Mutating a minibinder against a plant ARM repeat protein

The binder covers a largely helical, nonpolar surface on an ARM repeat superfamily protein from Mesangiospermae, with a few charged side chains along one edge. The binder has 64 residues and lays two helices against this surface.

Target sequence: MQFQGCINLTVNLLQSESSSACEAAAGLLRSISSVNVYRDVVAESGAIEEITGLLSQPSLTPEVMEQSLCILWNLSVDEKLRVKIANPDVLPLLIKSLEDEDLRVKEAAGGVLANLTLTHSNHKIMVEAGIVPKLVSVLSLF

Starting binder: MDEEELEKVESAIEDFRKKVDELKKLAKKSNDKDDKKELKELAKHYKRKLIFARIILRNLFFDP

Predicted complex (target, then binder):
């Protein structure tokens, strides 16, 4: 009840121009989304949409990027949320993140994408988004 | 899926696995604590990448 309102406010803070506020919000949402009972509430508060916007920003810090991907990773445990996450706006950003310079970002992106493959209806759109040639490229960069 | 593309991914995975094994061997041979720690962390990173690649490949093409 009170916690629902806090989740809504925290999701809105992902849009904050304050880098520290955005980072704090992302970290809190990561913790909240790791709890099964709050997963749907986090998604219903618009977290997937807000994170899509964040990941589209060219100057996002690795810390916020990792936290955002970890939120998506936590949400992707739920099959219906996998379908929502595997969309044309987010998929290219996830696949691009496999080549990020930050190790934590790479690992989180891999985790999200691996979970998304658990839902068969996602397979066509993931292949069409170029995940296969990206895997070859990433594995060739030693 | 294109059979040629699948072979490229499988070959890249196998080459990558060999490099992870090489990193583990280098870590065992190192007497420098900082080098040993750095090599182990790098091996962990690449092992995680390999695990995700194998899961993705299996689910997309081999397991419903």
């Amino acid at each position: 009840m009170q916690f629902q309102g806090c989740i809504n406010l925290t999701v809105n803070l992902l849009q904050s121009e304050s880098s520290s506020a955005c980072e704090a919000a992302a970290g809190l949402l990561r913790s909240i989304s790791s709890v099964n009972v709050y997963r749907d509430v986090v998604a219903e508060s618009g977290a997937i949409e807000e994170i899509t916007g964040l990941l589209s920003q060219p100057s996002l810090t690795p810390e916020v990027m990792e936290q955002s991907l970890c939120i998506l990773w936590n949400l992707s445990v739920d099959e219906k949320l996998r379908v929502k996450i595997a969309n044309p706006d987010v998929l290219p950003l996830l696949i691009k993140s496999l080549e990020d310079e930050d190790l934590r970002v790479k690992e989180a992106a891999g985790g999200v994408l691996a979970n998304l493959t658990l839902t068969h209806s996602n397979h066509k759109i993931m292949v069409e988004a170029g995940i296969v040639p990206k895997l070859v490229s990433v594995l060739s960069l030693f | 899926m294109d059979e040629e593309e699948l072979e490229k991914v499988e070959s890249a995975i196998e080459d990558f696995r060999k490099k992870v094994d090489e990193l583990k061997k280098l870590a065992k041979k190192s007497n420098d604590k900082d080098d040993k720690k750095e090599l182990k962390e790098l091996a962990k990173h690449y092992k995680r990448k390999l695990i995700f690649a194998r899961i993705i490949l299996r689910n997309l093409f081999f397991d419903p």

Residues named here with numbers up to 64 belong to the binder, and higher numbers belong to the target. All structures and outcomes come from computational prediction, and none is measured. Each design is built on the current lead, initially the starting binder, and compared with it.

K19F/I55P/P64Y changes K19 on helix 1, which rests against F142, I55 on helix 2, which meets A114, and the terminal P64, which grazes H120. It is predicted to bind far more weakly. The model finds no reliable placement, plausibly because proline disrupts helix 2.

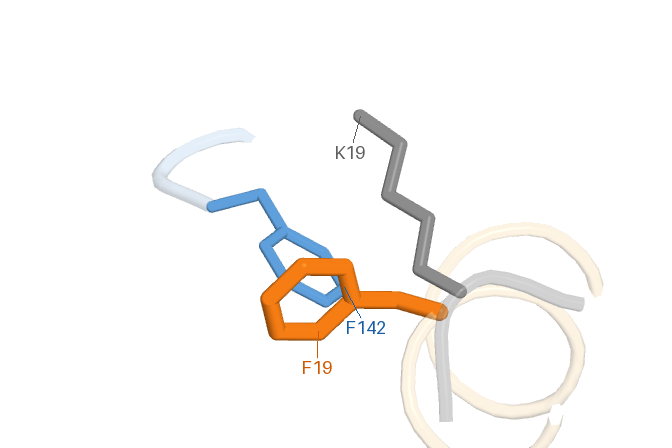
K19F near F142, overlaid on the earlier design's pose, with the old side chain gray, the new one orange and the target blue. Each close-up shows one of several predicted models, with close polar atoms joined by dashes; only those that persist from model to model count as bonds in the text.

E5I/A12L/K19M/N59P alters helix 1 residues beside V132, L139 and F142, along with N59, which hydrogen-bonds to T117 and H123. This comes out far behind in the prediction. Its position is uncertain, and proline probably costs both helical geometry and polar contacts.

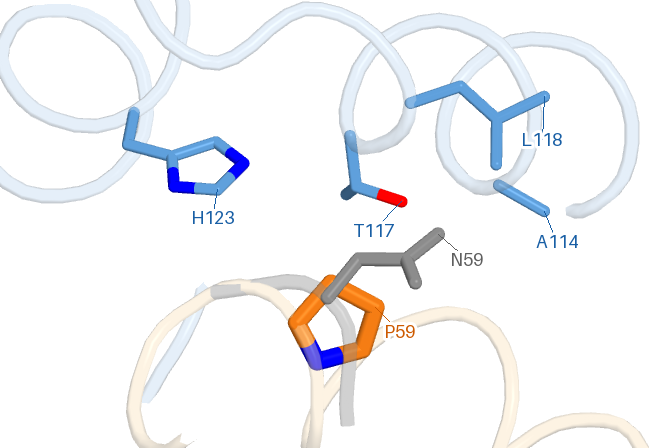
N59P with A114, T117, L118 and H123.

In K8L/L23F/F61L, the original residues brush V136, lean on F142 and touch V132, respectively. The design is inferior by the score. L61 still reaches V132, but F23 leaves the target and I56 loses I131, losses that may outweigh new contacts elsewhere.

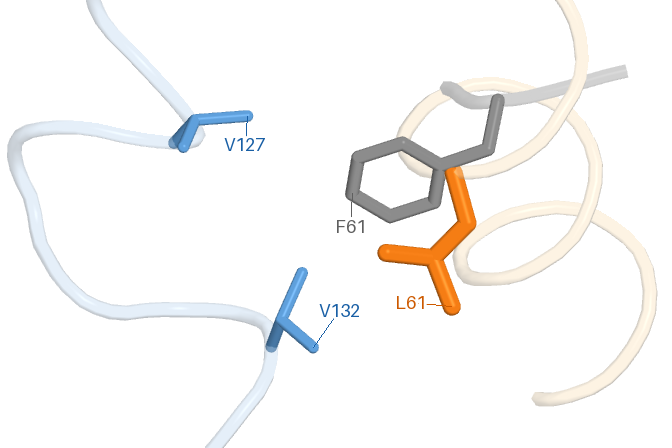
F61L with V127 and V132.

K8M/H45V/F61M revisits the V136 and V132 contacts and replaces H45, which touches L103 and hydrogen-bonds to E107. The mutations are predicted to weaken binding. No dependable complex emerges, though valine's inability to hydrogen-bond with E107 may contribute.

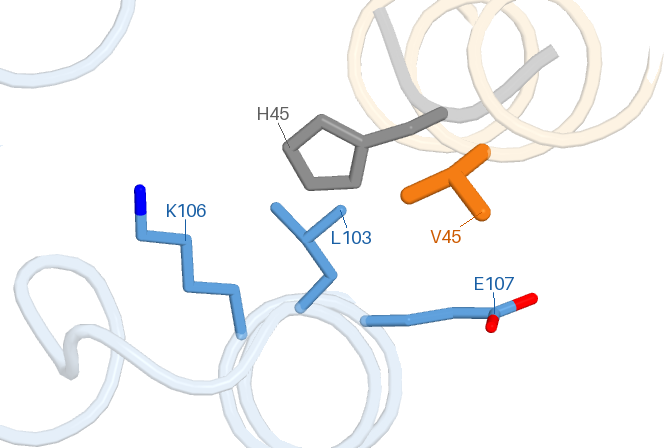
H45V with L103, K106 and E107.

I13M/L26K/K49I replaces I13, which skims L139, L26, which lies off the interface, and K49, which touches V138 and L139 close to the like-charged K106. It is predicted to bind far more tightly and becomes the current lead. I49 nestles against K106 and E107, while M13 engages L139. Relief of charge repulsion is a likely cause, although the mutations are not tested separately.

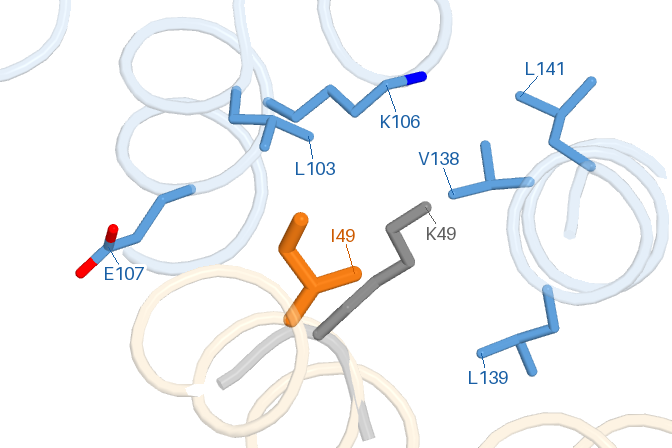
K49I with L103, K106, E107, V138, L139 and L141.

F16M/K19W/H45K/Y46K changes three neighbors of F142 (F16, K19 and Y46), plus the H45 bonded to E107. By the score, it is far inferior. K45 only grazes E107, K46 lacks tyrosine's contact with L103, and W19 drops a hydrogen bond to the F142 backbone. These losses probably add up.

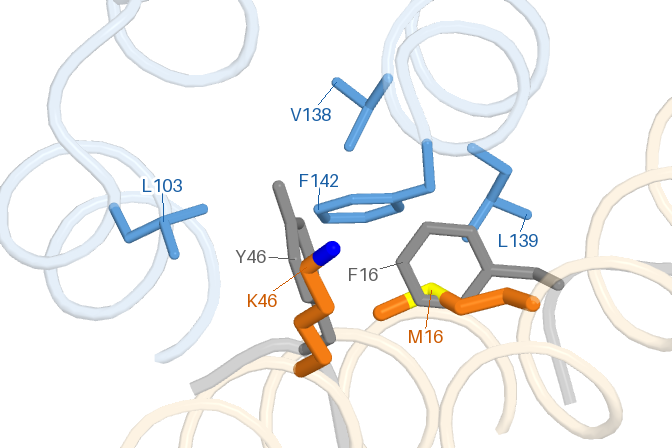
F16M and Y46K with L103, V138, L139 and F142.

V20P/A53P/F61A involves V20 at the fringe of F142, A53 against L139, and F61 against V127 and V132. Predicted binding is much weaker. The binder has no settled pose, as might be expected with a proline in each helix.

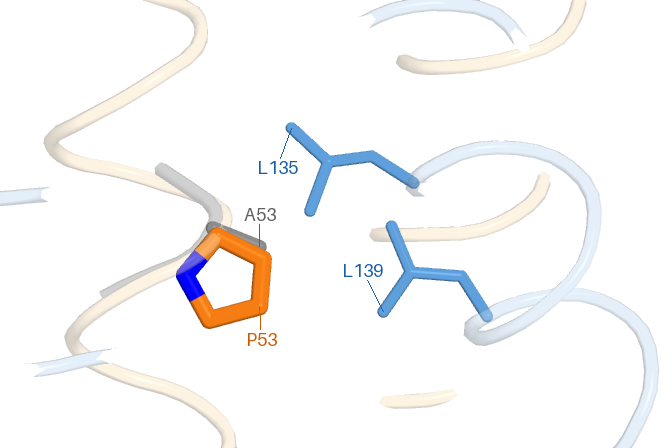
A53P with L135 and L139.

F16A/K44R shrinks F16, which lies against L139 and F142, and replaces K44, which makes no lasting contact. The pair comes out ahead in the prediction and is carried forward. R44 forms a salt bridge with E107, A16 retains both neighbors, and I49 now reaches F142. The salt bridge, a closer fit around alanine, or both could be responsible.

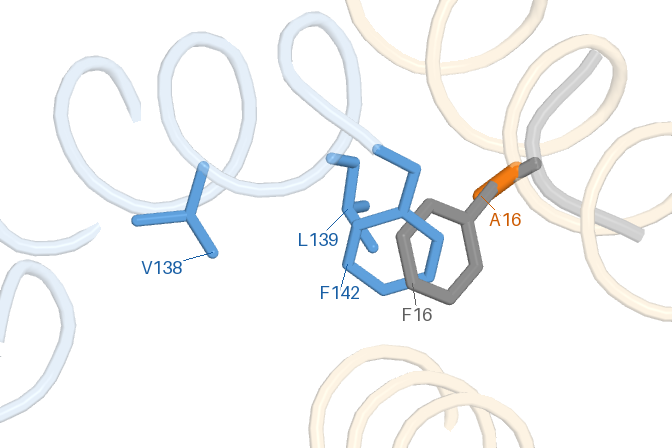
F16A with V138, L139 and F142.

A12G/A16M/K19Q/N59Y changes A12 beside V136, A16 beside L139 and F142, K19 beside F142, and the N59 bonded to T117. It is predicted to weaken binding greatly. Y59 reaches L118 and forms a backbone hydrogen bond with H123, but gives up the bond to T117, and I49 loses F142. Glycine may also loosen helix 1.

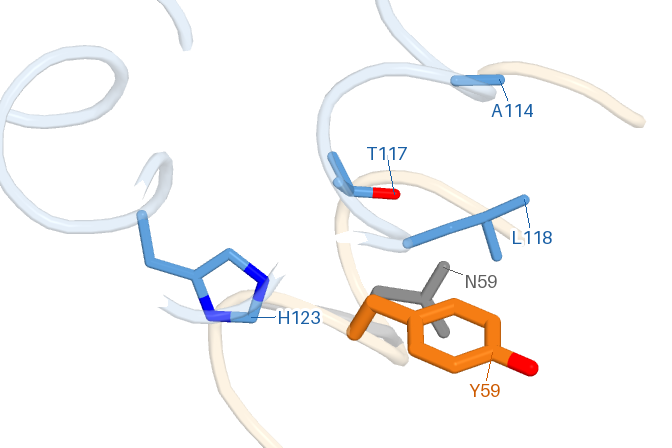
N59Y with A114, T117, L118 and H123.

K8H/A12F/L50F puts rings in place of K8 and A12, both near V136, and L50, which brushes L139 and F142. The prediction puts it far behind. F12 spans V136, L139 and S140, yet E5 loses V132, A16 loses L139, and neither other ring holds a contact. Bulk at position 12 may lever helix 1 away.

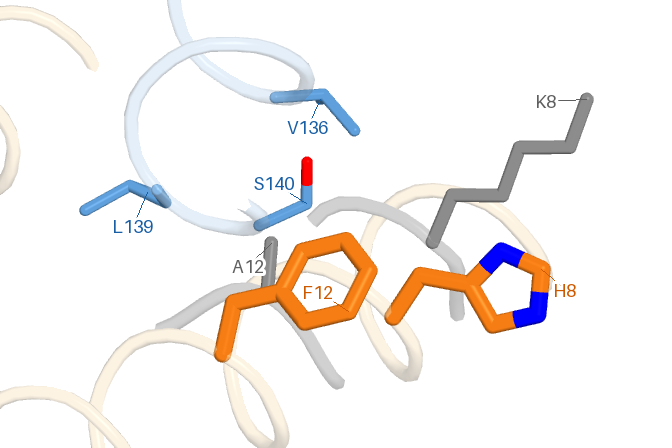
A12F and K8H with V136, L139 and S140.

H45Y/I49M/P64A replaces H45 against L103, R104 and E107, I49 against K106, E107 and F142, and P64 near H120. This design is predicted to bind more weakly. Both Y45 and M49 lose touch with E107, which likely accounts for some of the decline.

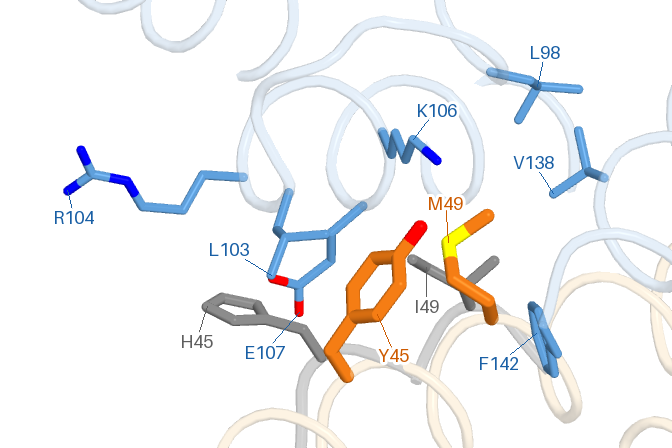
I49M and H45Y with L98, L103, R104, K106, E107, V138 and F142.

A53V/I56L/L60F/D63S changes A53 at L139, I56 amid L113, A114, T117, I131 and L135, L60 at T117, H123 and V127, and the unengaged D63. It proves far inferior by the score. L56 keeps the same neighbors and V53 and F60 add more, but helix 1 sheds contacts with V132 and V136. The larger side chains may shift how the binder sits.

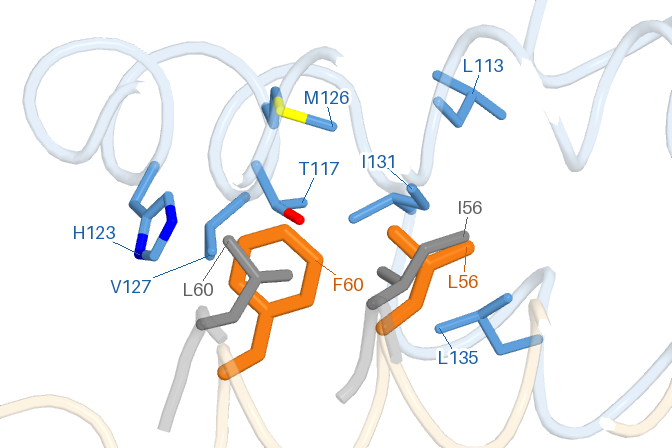
I56L and L60F with L113, T117, H123, M126, V127, I131 and L135.

K8I/F52W/L60I alters K8 near V136, F52 lying across W73, E107, G110, G111 and A114, and L60 beside V127. In the prediction, it comes out behind. W52 and I60 keep their neighbors, and W52 adds a hydrogen bond to the E107 backbone. E5 loses V132 and F61 loses V127, but the contacts offer no clear explanation.

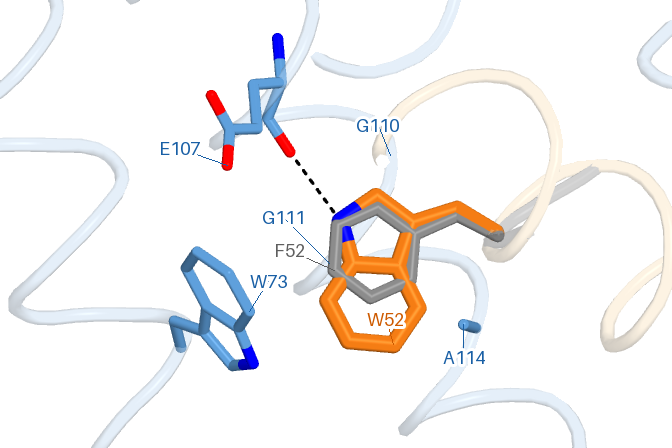
F52W with W73, E107, G110, G111 and A114.

M13I/I49N restores isoleucine where M13 meets L139 and replaces the I49 that touches K106, E107 and F142. Binding is predicted to be far weaker. I13 still meets L139, whereas N49 loses F142 and hardly reaches the other two. This suggests that position 49 needs nonpolar bulk as well as the absence of a positive charge.

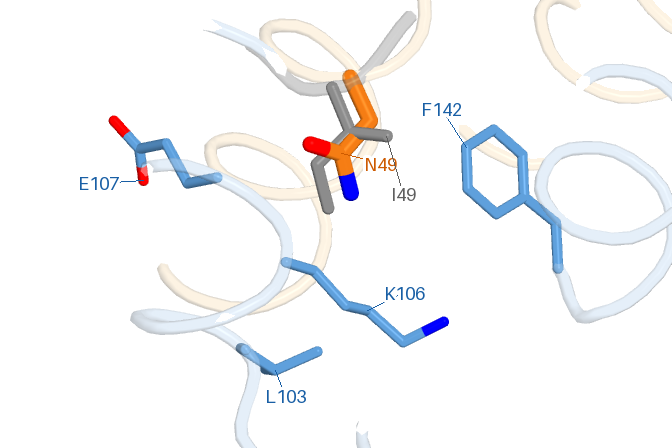
I49N with L103, K106, E107 and F142.

H45R/Y46K/L57V/L60I changes H45 at E107, Y46 at L103 and F142, L57 at V132 and L135, and L60 at T117, H123 and V127. It is predicted to strengthen binding and takes over as the current lead. R45 forms a salt bridge with E107, K46 hydrogen-bonds to the F142 backbone, V57 largely withdraws, and I60 keeps its neighbors. The new polar contacts probably help, though Y46K and L60I also appear in designs that fall behind, so context may matter.

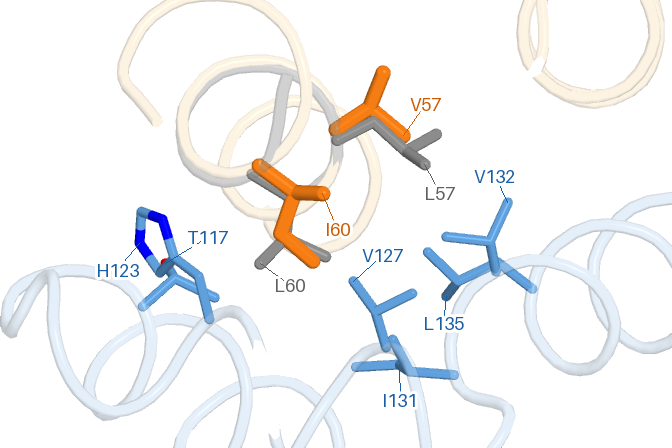
L60I and L57V with T117, H123, V127, I131, V132 and L135.

L42E/R45Q replaces L42, at the edge of L103, and the R45 paired with E107. The design comes out about level in the prediction, and the current lead stays. E42 and Q45 both touch L103, while R44 takes up a salt bridge with E107, possibly compensating for the one lost.

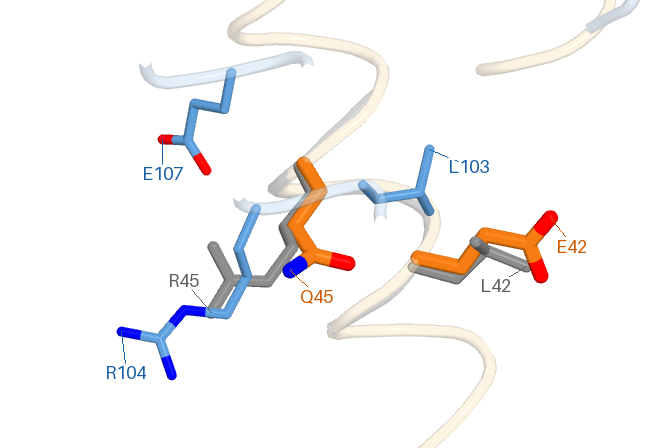
R45Q and L42E with L103, R104 and E107.

M1F/A12L/I49M changes M1, which skims V127, A12 against V136 and L139, and I49 against K106, E107 and F142. The combination is predicted to weaken binding. L12 and M49 retain their neighbors, but F1 disengages, V9 loses V132 and V136, and A16 loses L139. As with phenylalanine, a larger residue at position 12 may push helix 1 outward.

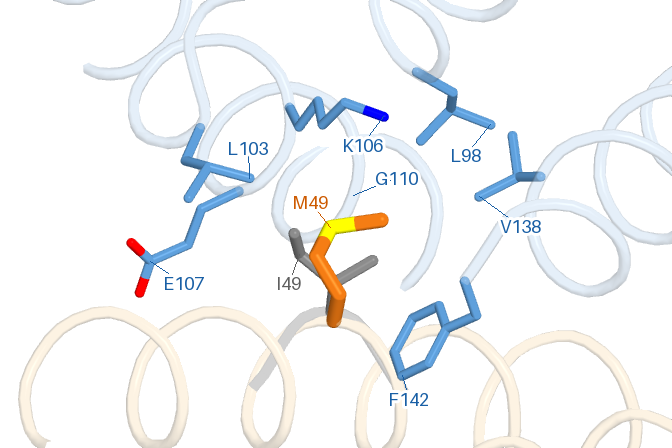
I49M with L98, L103, K106, E107, G110, V138 and F142.

The best design overall carries I13M/F16A/L26K/K44R/H45R/Y46K/K49I/L57V/L60I. It is predicted to bind far more tightly than the starting binder, and its interface is modelled with confidence.

Final binder: MDEEELEKVESAMEDARKKVDELKKKAKKSNDKDDKKELKELARRKKRILIFARIIVRNIFFDP

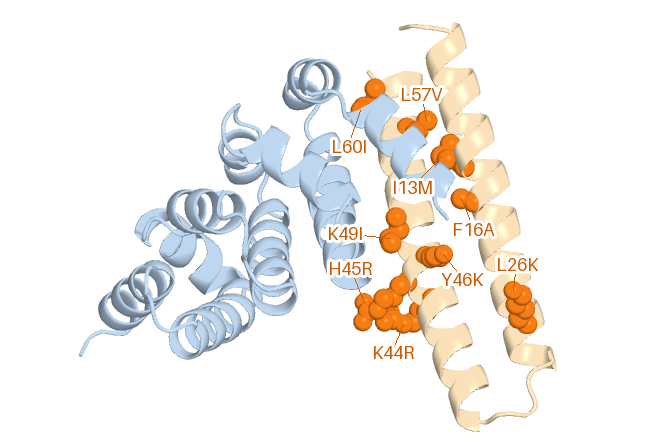
The whole final complex, with the target pale blue, the binder pale orange and side chains that differ from the start as orange spheres.

The predictions favor an unbroken helix 2 with a nonpolar center: phenylalanine at 52 over G110 and G111, alanine at 53 by L135 and L139, and isoleucine at 56 among L113, A114, I131 and L135. Further along, N59 supplies a hydrogen bond to T117, while aliphatic I60 and aromatic F61 cover V127 and V132. At position 49, beside K106, they favor isoleucine over lysine, asparagine or methionine. E107 suits a nearby arginine, apparently at either 44 or 45, in addition to R48, and K46 can hydrogen-bond to the F142 backbone. On helix 1, they favor small alanines at 12 and 16, with V9 and M13 completing the cover of V136 and L139.

The features to avoid appear to be helical prolines, a positive or small polar residue at 49, bulk or glycine at 12, and enlarged side chains at 53 and 60, even when they add contacts. Every design combines several mutations, so these preferences for individual positions remain inferences.